The target was an AAA-ATPase-like domain-containing protein from Muribaculaceae.

Target sequence: MEKSFDRLEYLLSEELFFLRPGFSTAMLCREAGGREEDFDDYLMRNFGITLRDMVLLYAETYFRGVLDGK

Starting minibinder sequence: NKLLVEIIADFLARFLEITGKEILSEEELEELAEEILEVKTPDEIFKKLKEKTNFTPDQTKFAVKQIQQIIKYLN

The predicted pose of the binder on its target:
């Protein structure tokens, strides 16, 4: 799980995977090499958040910066 | 750096809410964000968050990473 989570974090932070047309948490998890349920469980145990929460945090930060940083 | 302060404060507000932690006021969050921007290293950010929030150590590490990404992206 830790290797898959590192991959998931990389996809969100460096590739901005949430910008992909037709993006879904299922698509993200498939690309990171894990199950959505397992990522949710890992995040809840270690950070107290869901996978959706994590994705929204990354996306909100990006769009806020783009819209407000002109 | 007003934009950075606002974005960091908004992140902290959301993370406190999602993790079910004690809510800080808008003024408190902006002050914390300003203090975070005054320090130089991730360790200093970690210490500042530890002083001002009830995040667990793992949640604090996550928050430090997010704040560093915000600073990196907007600078």
């Amino acid at each position: 799980m830790e290797k898959s989570f590192d991959r998931l974090e990389y996809l969100l932070s460096e590739e901005l995977f949430f910008l992909r047309p037709g993006f879904s948490t299922a698509m993200l998890c498939r690309e990171a090499g894990g199950r959505e349920e397992d990522f949710d469980d890992y995040l809840m145990r270690n950070f107290g958040i869901t996978l959706r929460d994590m994705v929204l945090l990354y996306a909100e930060t990006y769009f806020r910066g783009v819209l407000d940083g002109k | 750096n007003k934009l950075l302060v606002e974005i960091i404060a908004d992140f902290l507000a959301r993370f406190l809410e999602i993790t079910g932690k004690e809510i800080l006021s808008e003024e408190e969050l902006e002050e914390l964000a300003e203090e975070i921007l005054e320090v130089k290293t991730p360790d200093e950010i970690f210490k500042k968050l530890k002083e001002k929030t009830n995040f667990t150590p793992d949640q604090t590490k996550f928050a430090v990473k997010q704040i560093q990404q915000i600073i990196k992206y907007l600078n």

All structures and outcomes here reflect how a prediction saw the interface, and none was measured in an experiment.

## Step 1: E6G

E6G, in the binder's first helix, left predicted binding essentially unchanged. Glu6 had formed a salt bridge with the target's Arg64, whereas glycine, with no side chain, hardly reached it. This charge pair appeared dispensable, but removing it brought no benefit, and the starting design was retained.

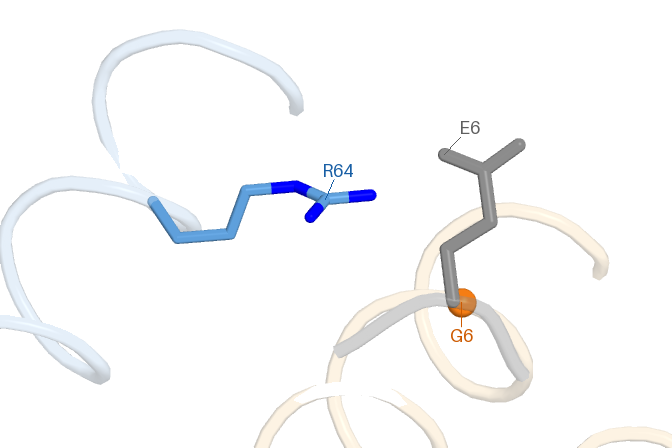
E6G beside the target's Arg64, with the old side chain in gray, the new one in orange and target residues in blue. In every panel, a dashed line is a polar contact in that particular model; the description keeps to bonds found in a majority of the models.

## Step 2: Q59I

Predicted binding was reduced by Q59I, in the binder's fourth helix. Gln59 had rested against the target's Phe47 and hydrogen-bonded to its backbone, a bond that an isoleucine side chain cannot make. That may explain the loss, although the variant could not be placed reliably on the target and its contacts remained unknown. The edit was dropped.

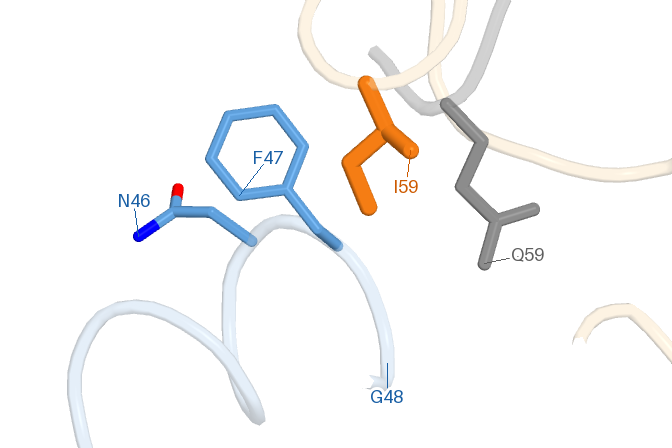
Q59I near the target's Asn46, Phe47 and Gly48, with the variant laid onto the earlier design's pose.

## Step 3: K72Y

K72Y, near the end of the fourth helix, gave a predicted loss. The binder's Lys72 had made a salt bridge with the target's Glu14, and tyrosine removed the positive charge needed for it. The prediction settled on no trustworthy arrangement of the complex, so the missing charge was only a possible cause. Lysine stayed.

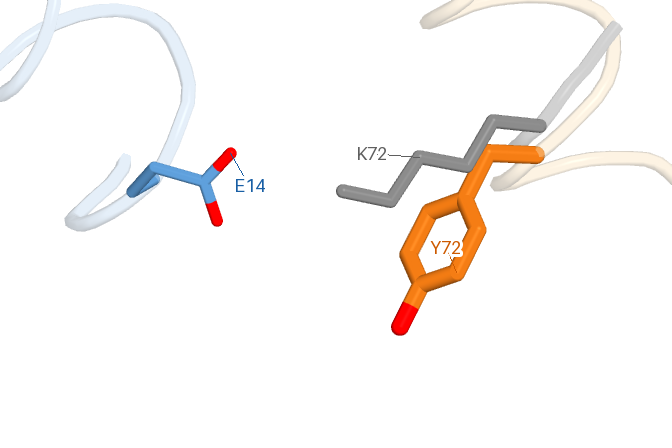
K72Y next to the target's Glu14.

## Step 4: I7N

I7N, in the first helix, produced a large predicted gain. Ile7 had lain against the target's Arg64. Asparagine preserved that contact and added a hydrogen bond to the target's Asp68, suggesting that an amide suited this charged patch better than a hydrocarbon did.

Elsewhere, the binder's Asp10 and Phe62 gained packing against the target's Arg64 and Tyr58, respectively, and its Gln66 gained a hydrogen bond to the target's Thr61. Both helices may therefore have seated better. This variant became the best design so far.

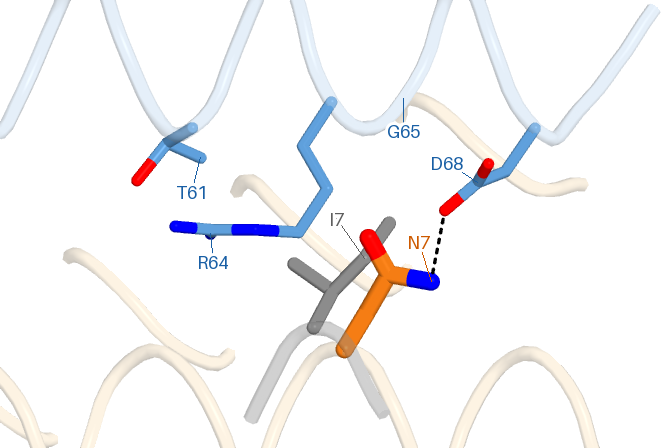
I7N among the target's Thr61, Arg64, Gly65 and Asp68.

## Step 5: D10N

With Asn7 in place, D10N made no appreciable difference to predicted binding. Aspartate and asparagine at this first-helix position both leaned on the target's Arg64. The two are similar in shape, and the negative charge apparently added little even beside an arginine. Asp10 was retained.

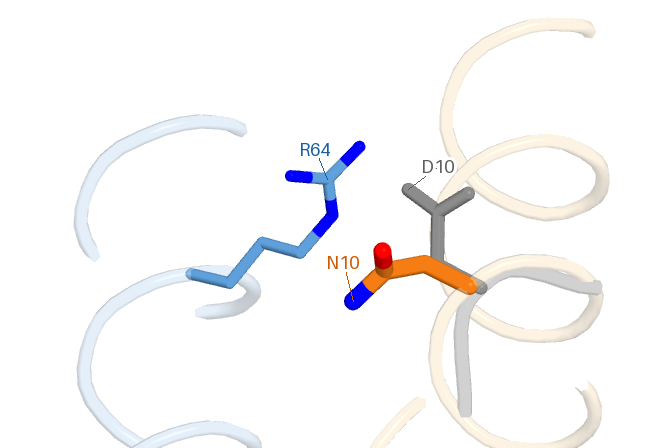
D10N alongside the target's Arg64.

## Step 6: Q69L

Q69L, in the fourth helix, improved predicted binding. Gln69 had touched the target's Ser13 and hydrogen-bonded to its backbone. Leucine gave up the bond but packed against both Ser13 and the target's Tyr58, whose aromatic ring probably favored a nonpolar neighbor.

The binder's Tyr73 now bonded to the Ser13 backbone instead, and its Phe62 reached the target's Ile49. A salt bridge between the binder's Lys65 and the target's Glu9 disappeared. Q69L was carried forward with I7N.

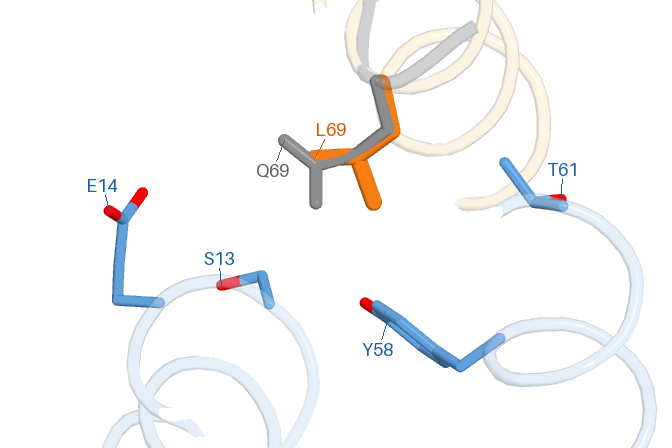
Q69L with the target's Ser13, Glu14, Tyr58 and Thr61.

## Step 7: F62V

A predicted loss followed F62V, in the fourth helix. The ring of Phe62 had spanned a hydrophobic patch formed by the target's Phe47, Ile49, Met54, Leu57 and Tyr58. Valine reached only Phe47 and was probably too small to cover the rest. The binder's Gln66 also lost its hydrogen bond to Tyr58, while gaining contact with Leu57. Phenylalanine was kept.

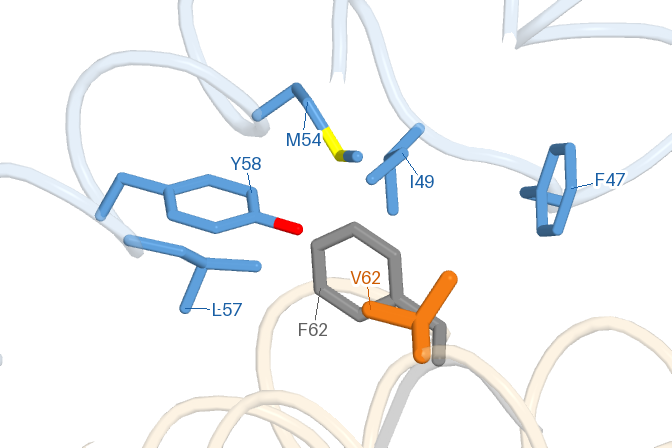
F62V against the target's Phe47, Ile49, Met54, Leu57 and Tyr58.

## Step 8: R14H

Predicted binding held about level with R14H, in the first helix. Arg14 had formed a salt bridge with the target's Glu60. Histidine hydrogen-bonded to the same glutamate and lay against the target's Leu57, which seemed an adequate substitute. The bond from the binder's Tyr73 to the target's Ser13 backbone was lost without evident cost. The edit was not adopted.

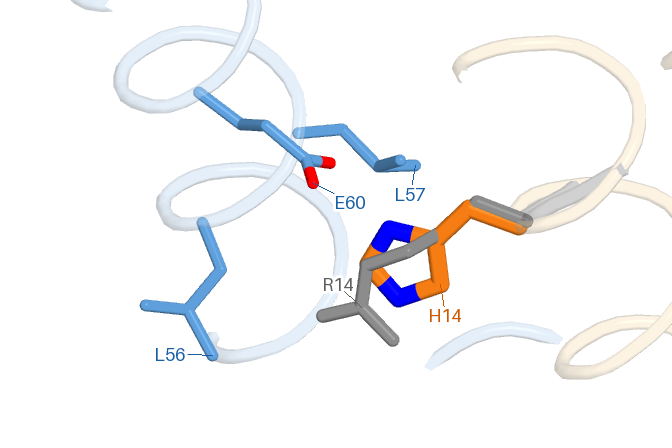
R14H near the target's Leu56, Leu57 and Glu60.

## Step 9: L69H

L69H sharply reduced predicted binding. Like leucine, histidine contacted the target's Ser13 and Tyr58, so its partners alone did not explain the result. A rigid, polar ring may have fitted the site poorly.

The binder's Gln66 lost its hydrogen bond to the target's Thr61, and its Leu74 lost contact with the target's Asp68. Renewed contacts from the binder's Lys65 and Ile70 to the target's Glu9 and Thr61 did not compensate. Leu69 stayed.

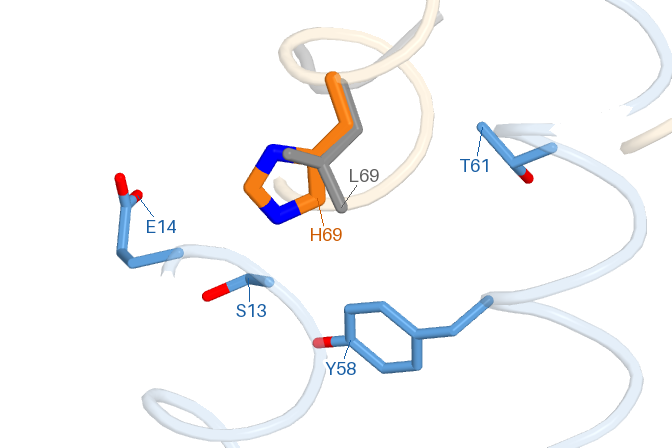
L69H among the target's Ser13, Glu14, Tyr58 and Thr61.

## Step 10: F11L

F11L, in the first helix, brought neither a predicted gain nor a loss. Phe11 had packed against the target's Leu57, while the smaller leucine only grazed that residue and the target's Thr61. The ring seemed less important here than at binder position 62, but the best design so far kept it.

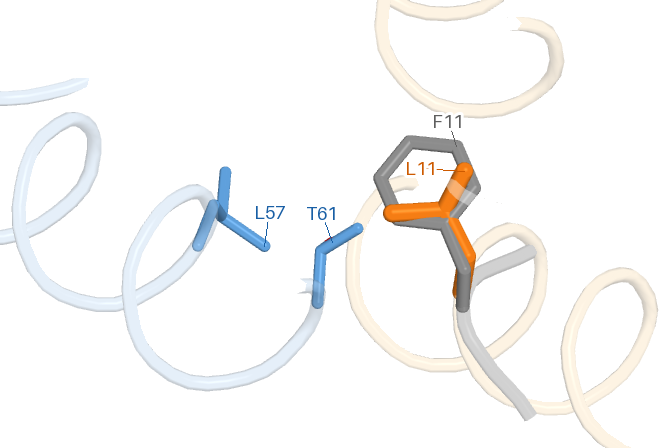
F11L beside the target's Leu57 and Thr61.

## Step 11: D10A

After D10A, predicted binding was much the same. The binder's Asp10 had rested on the target's Arg64, which alanine scarcely reached, and the bond between the binder's Tyr73 and the target's Ser13 backbone dropped out. Together with D10N, this suggested that neither charge nor side-chain length mattered much at position 10. The edit was set aside.

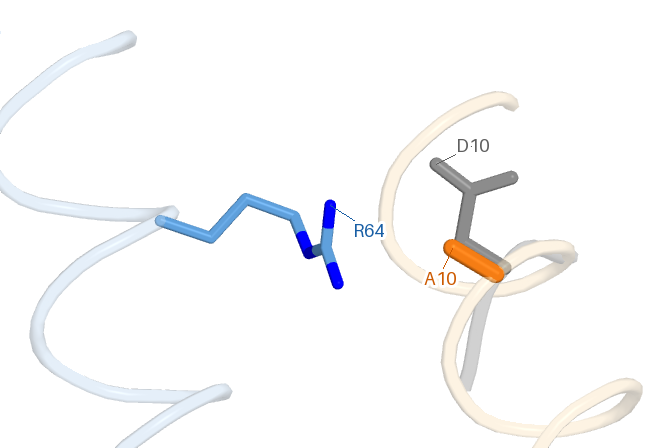
D10A next to the target's Arg64.

## Step 12: L69A

L69A caused a large predicted loss. Leucine had bridged the target's Ser13 and Tyr58, but alanine held no consistent contact with the target, and its methyl group probably left that space unfilled. As with histidine, the binder's Lys65 regained its salt bridge to the target's Glu9 and its Ile70 met the target's Thr61, without rescuing the design. Leucine was retained.

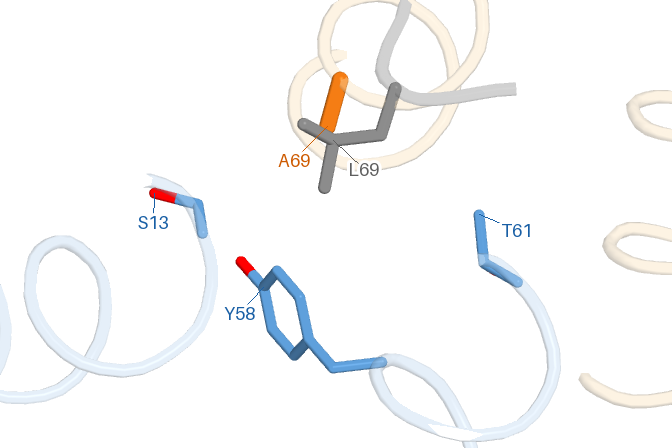
L69A with the target's Ser13, Tyr58 and Thr61.

## Step 13: Y73N

Y73N, near the binder's C-terminus, reduced predicted binding. Tyr73 had lain against the target's Thr61 and Tyr62 while hydrogen-bonding to the backbone of its Ser13. Asparagine merely brushed Thr61, and seemed too short to replace either the ring or its hydroxyl. The binder's Phe62 also lost the target's Ile49, although its Lys65 paired with the target's Glu9 again. The edit was discarded.

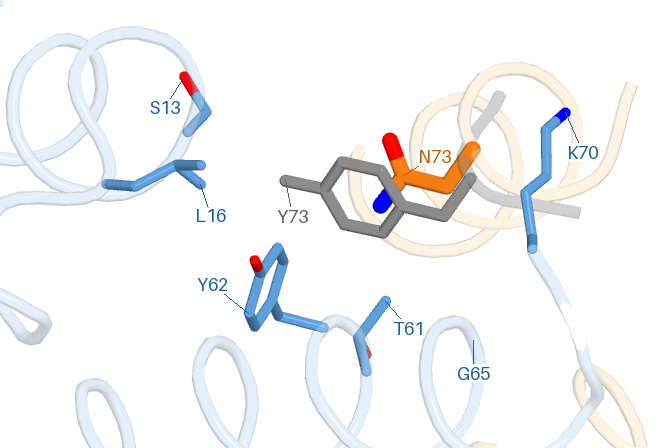
Y73N among the target's Ser13, Leu16, Thr61, Tyr62, Gly65 and Lys70.

## Step 14: I70F

Predicted binding was effectively unchanged by I70F, in the fourth helix. Ile70 had only skimmed the target's Thr61, and phenylalanine made fuller contact with it. The binder's Asn7 gained a hydrogen bond to the target's Arg64, and its Tyr73 reached the target's Gly65. There was evidently room for a ring, but the added contacts gave no clear advantage, so Ile70 stayed.

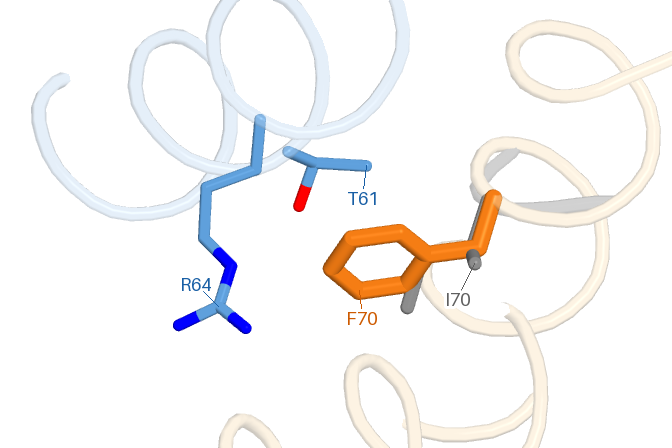
I70F near the target's Thr61 and Arg64.

## Step 15: Q59S

Q59S led to a large predicted loss. Serine made only glancing contact with the target's Asn46 and Phe47, giving up both glutamine's packing against Phe47 and its bond to that backbone. The binder's Phe62 lost the target's Ile49, while its Arg14 gained contact with the target's Leu57. Read alongside Q59I, this suggested that position 59 needed reach as well as a hydrogen-bonding group. Gln59 was kept.

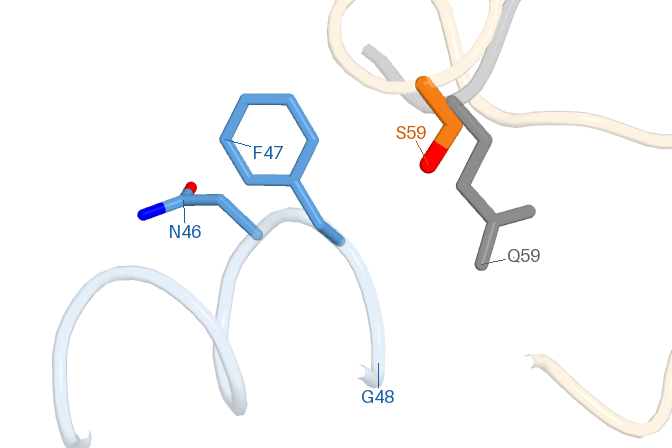
Q59S beside the target's Asn46, Phe47 and Gly48.

## Step 16: L69M

With L69M, predicted binding was reduced. Methionine kept leucine's contacts with the target's Ser13 and Tyr58, but the binder lost Phe62's packing, Gln66's hydrogen bond and Lys72's salt bridge with the target's Ile49, Tyr58 and Glu14, respectively. The loss was milder than with histidine or alanine. The site thus seemed to prefer a sizable aliphatic group, with branched leucine fitting better than flexible methionine. Leu69 remained.

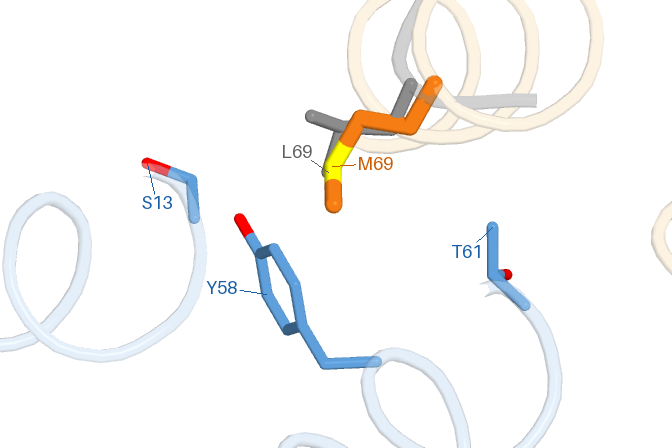
L69M against the target's Ser13, Tyr58 and Thr61.

## Step 17: Q66I

Q66I, in the fourth helix, yielded a predicted gain. Gln66 had packed against the target's Tyr58 and hydrogen-bonded to both that residue and the target's Thr61. Isoleucine kept only the packing. Lying between the binder's Phe62 and Leu69 on the same helical face, it may have completed a nonpolar strip worth more than those bonds.

In the first helix, Asn7 gained a hydrogen bond to the target's Arg64, and Arg14 settled against the target's Leu57. Q66I joined I7N and Q69L in the best design so far.

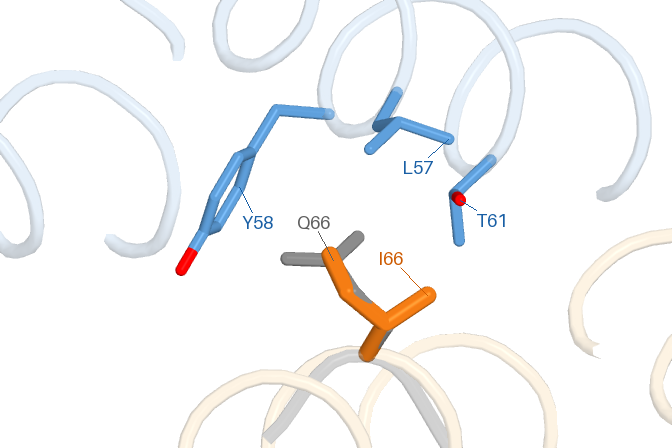
Q66I with the target's Leu57, Tyr58 and Thr61.

## Step 18: I18L

I18L, in the first helix, left predicted binding about where it was. Ile18 had contacted the target's Ile49 and Asp53. Leucine kept Asp53 and exchanged Ile49 for the target's Leu57, apparently an even trade between hydrophobic partners. The edit was not carried forward.

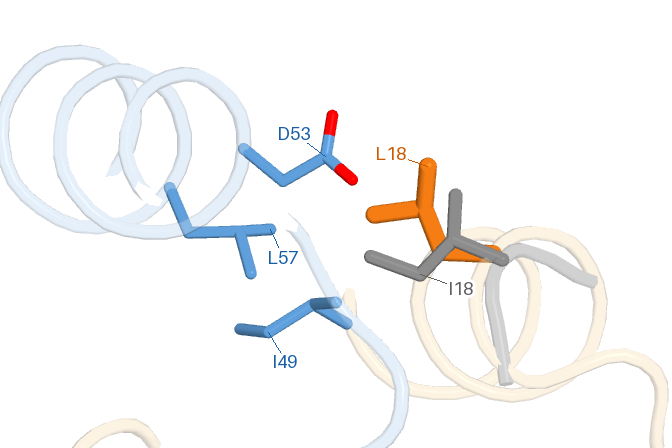
I18L near the target's Ile49, Asp53 and Leu57.

## Step 19: R14L

R14L resulted in a predicted loss. Leucine preserved arginine's contact with the target's Leu57 but could not replace its salt bridge to the target's Glu60. The binder's Asn7 also stopped packing against the target's Arg64. Since histidine had earlier been tolerated while bonding to Glu60, a polar partner for that glutamate seemed to be what mattered. Arg14 was retained.

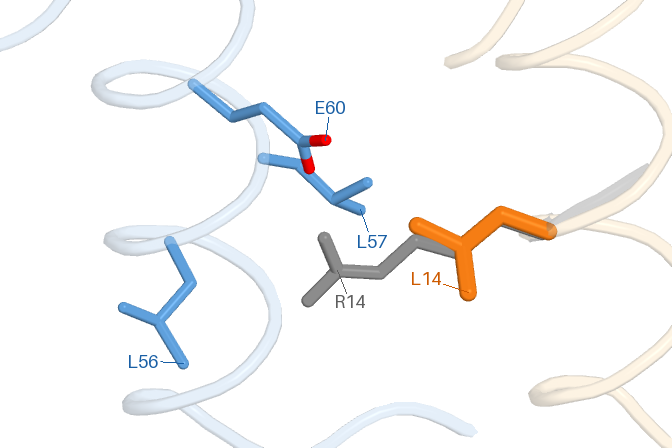
R14L beside the target's Leu56, Leu57 and Glu60.

## The final design

The best design overall carried I7N, Q66I and Q69L. Its predicted binding was greatly improved over the start, and its interface was modelled with confidence.

Final sequence: NKLLVENIADFLARFLEITGKEILSEEELEELAEEILEVKTPDEIFKKLKEKTNFTPDQTKFAVKIIQLIIKYLN

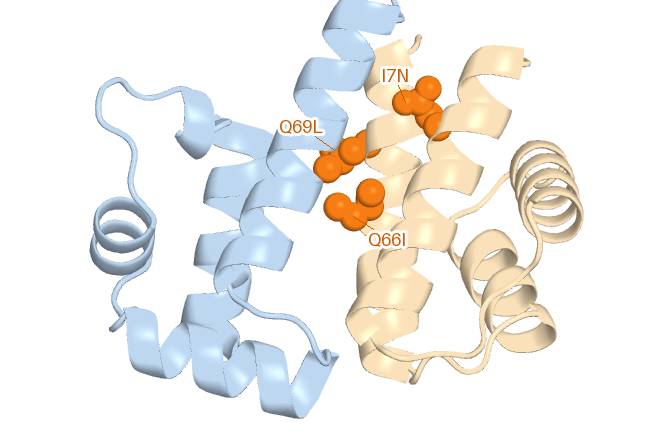
The whole final complex, with the target in pale blue, the binder in pale orange and the side chains that differ from the start as orange spheres.

## What the predictions favored

On the binder's fourth helix, the predictions favored a nonpolar strip around the target's Tyr58. It consisted of a large ring at position 62, also covering the target's Phe47, Ile49, Met54 and Leu57, followed by isoleucine at 66 and leucine at 69. Flanking the strip, the binder's Gln59 and Tyr73 combined packing with hydrogen bonds to the target's backbone at Phe47 and Ser13. Lysine was preferred to tyrosine at binder position 72, although its salt bridge was not among the final contacts.

On the first helix, the predictions favored polar partners for the target's charged residues: asparagine at position 7, near the target's Arg64 and Asp68, and arginine or histidine at 14 to engage the target's Glu60. Binder positions 6, 10, 11 and 18, like 70 on the fourth helix, tolerated the substitutions tried.

The binder edits to avoid, by these predictions, were shrinking the side chains at 59, 62, 69 or 73, putting a purely aliphatic one at 14 or 59, and exchanging Leu69 for histidine or methionine. Hydrogen bonds did not all deserve protection: beside the target's Tyr58, replacing bonded glutamines with branched nonpolar side chains improved predicted binding.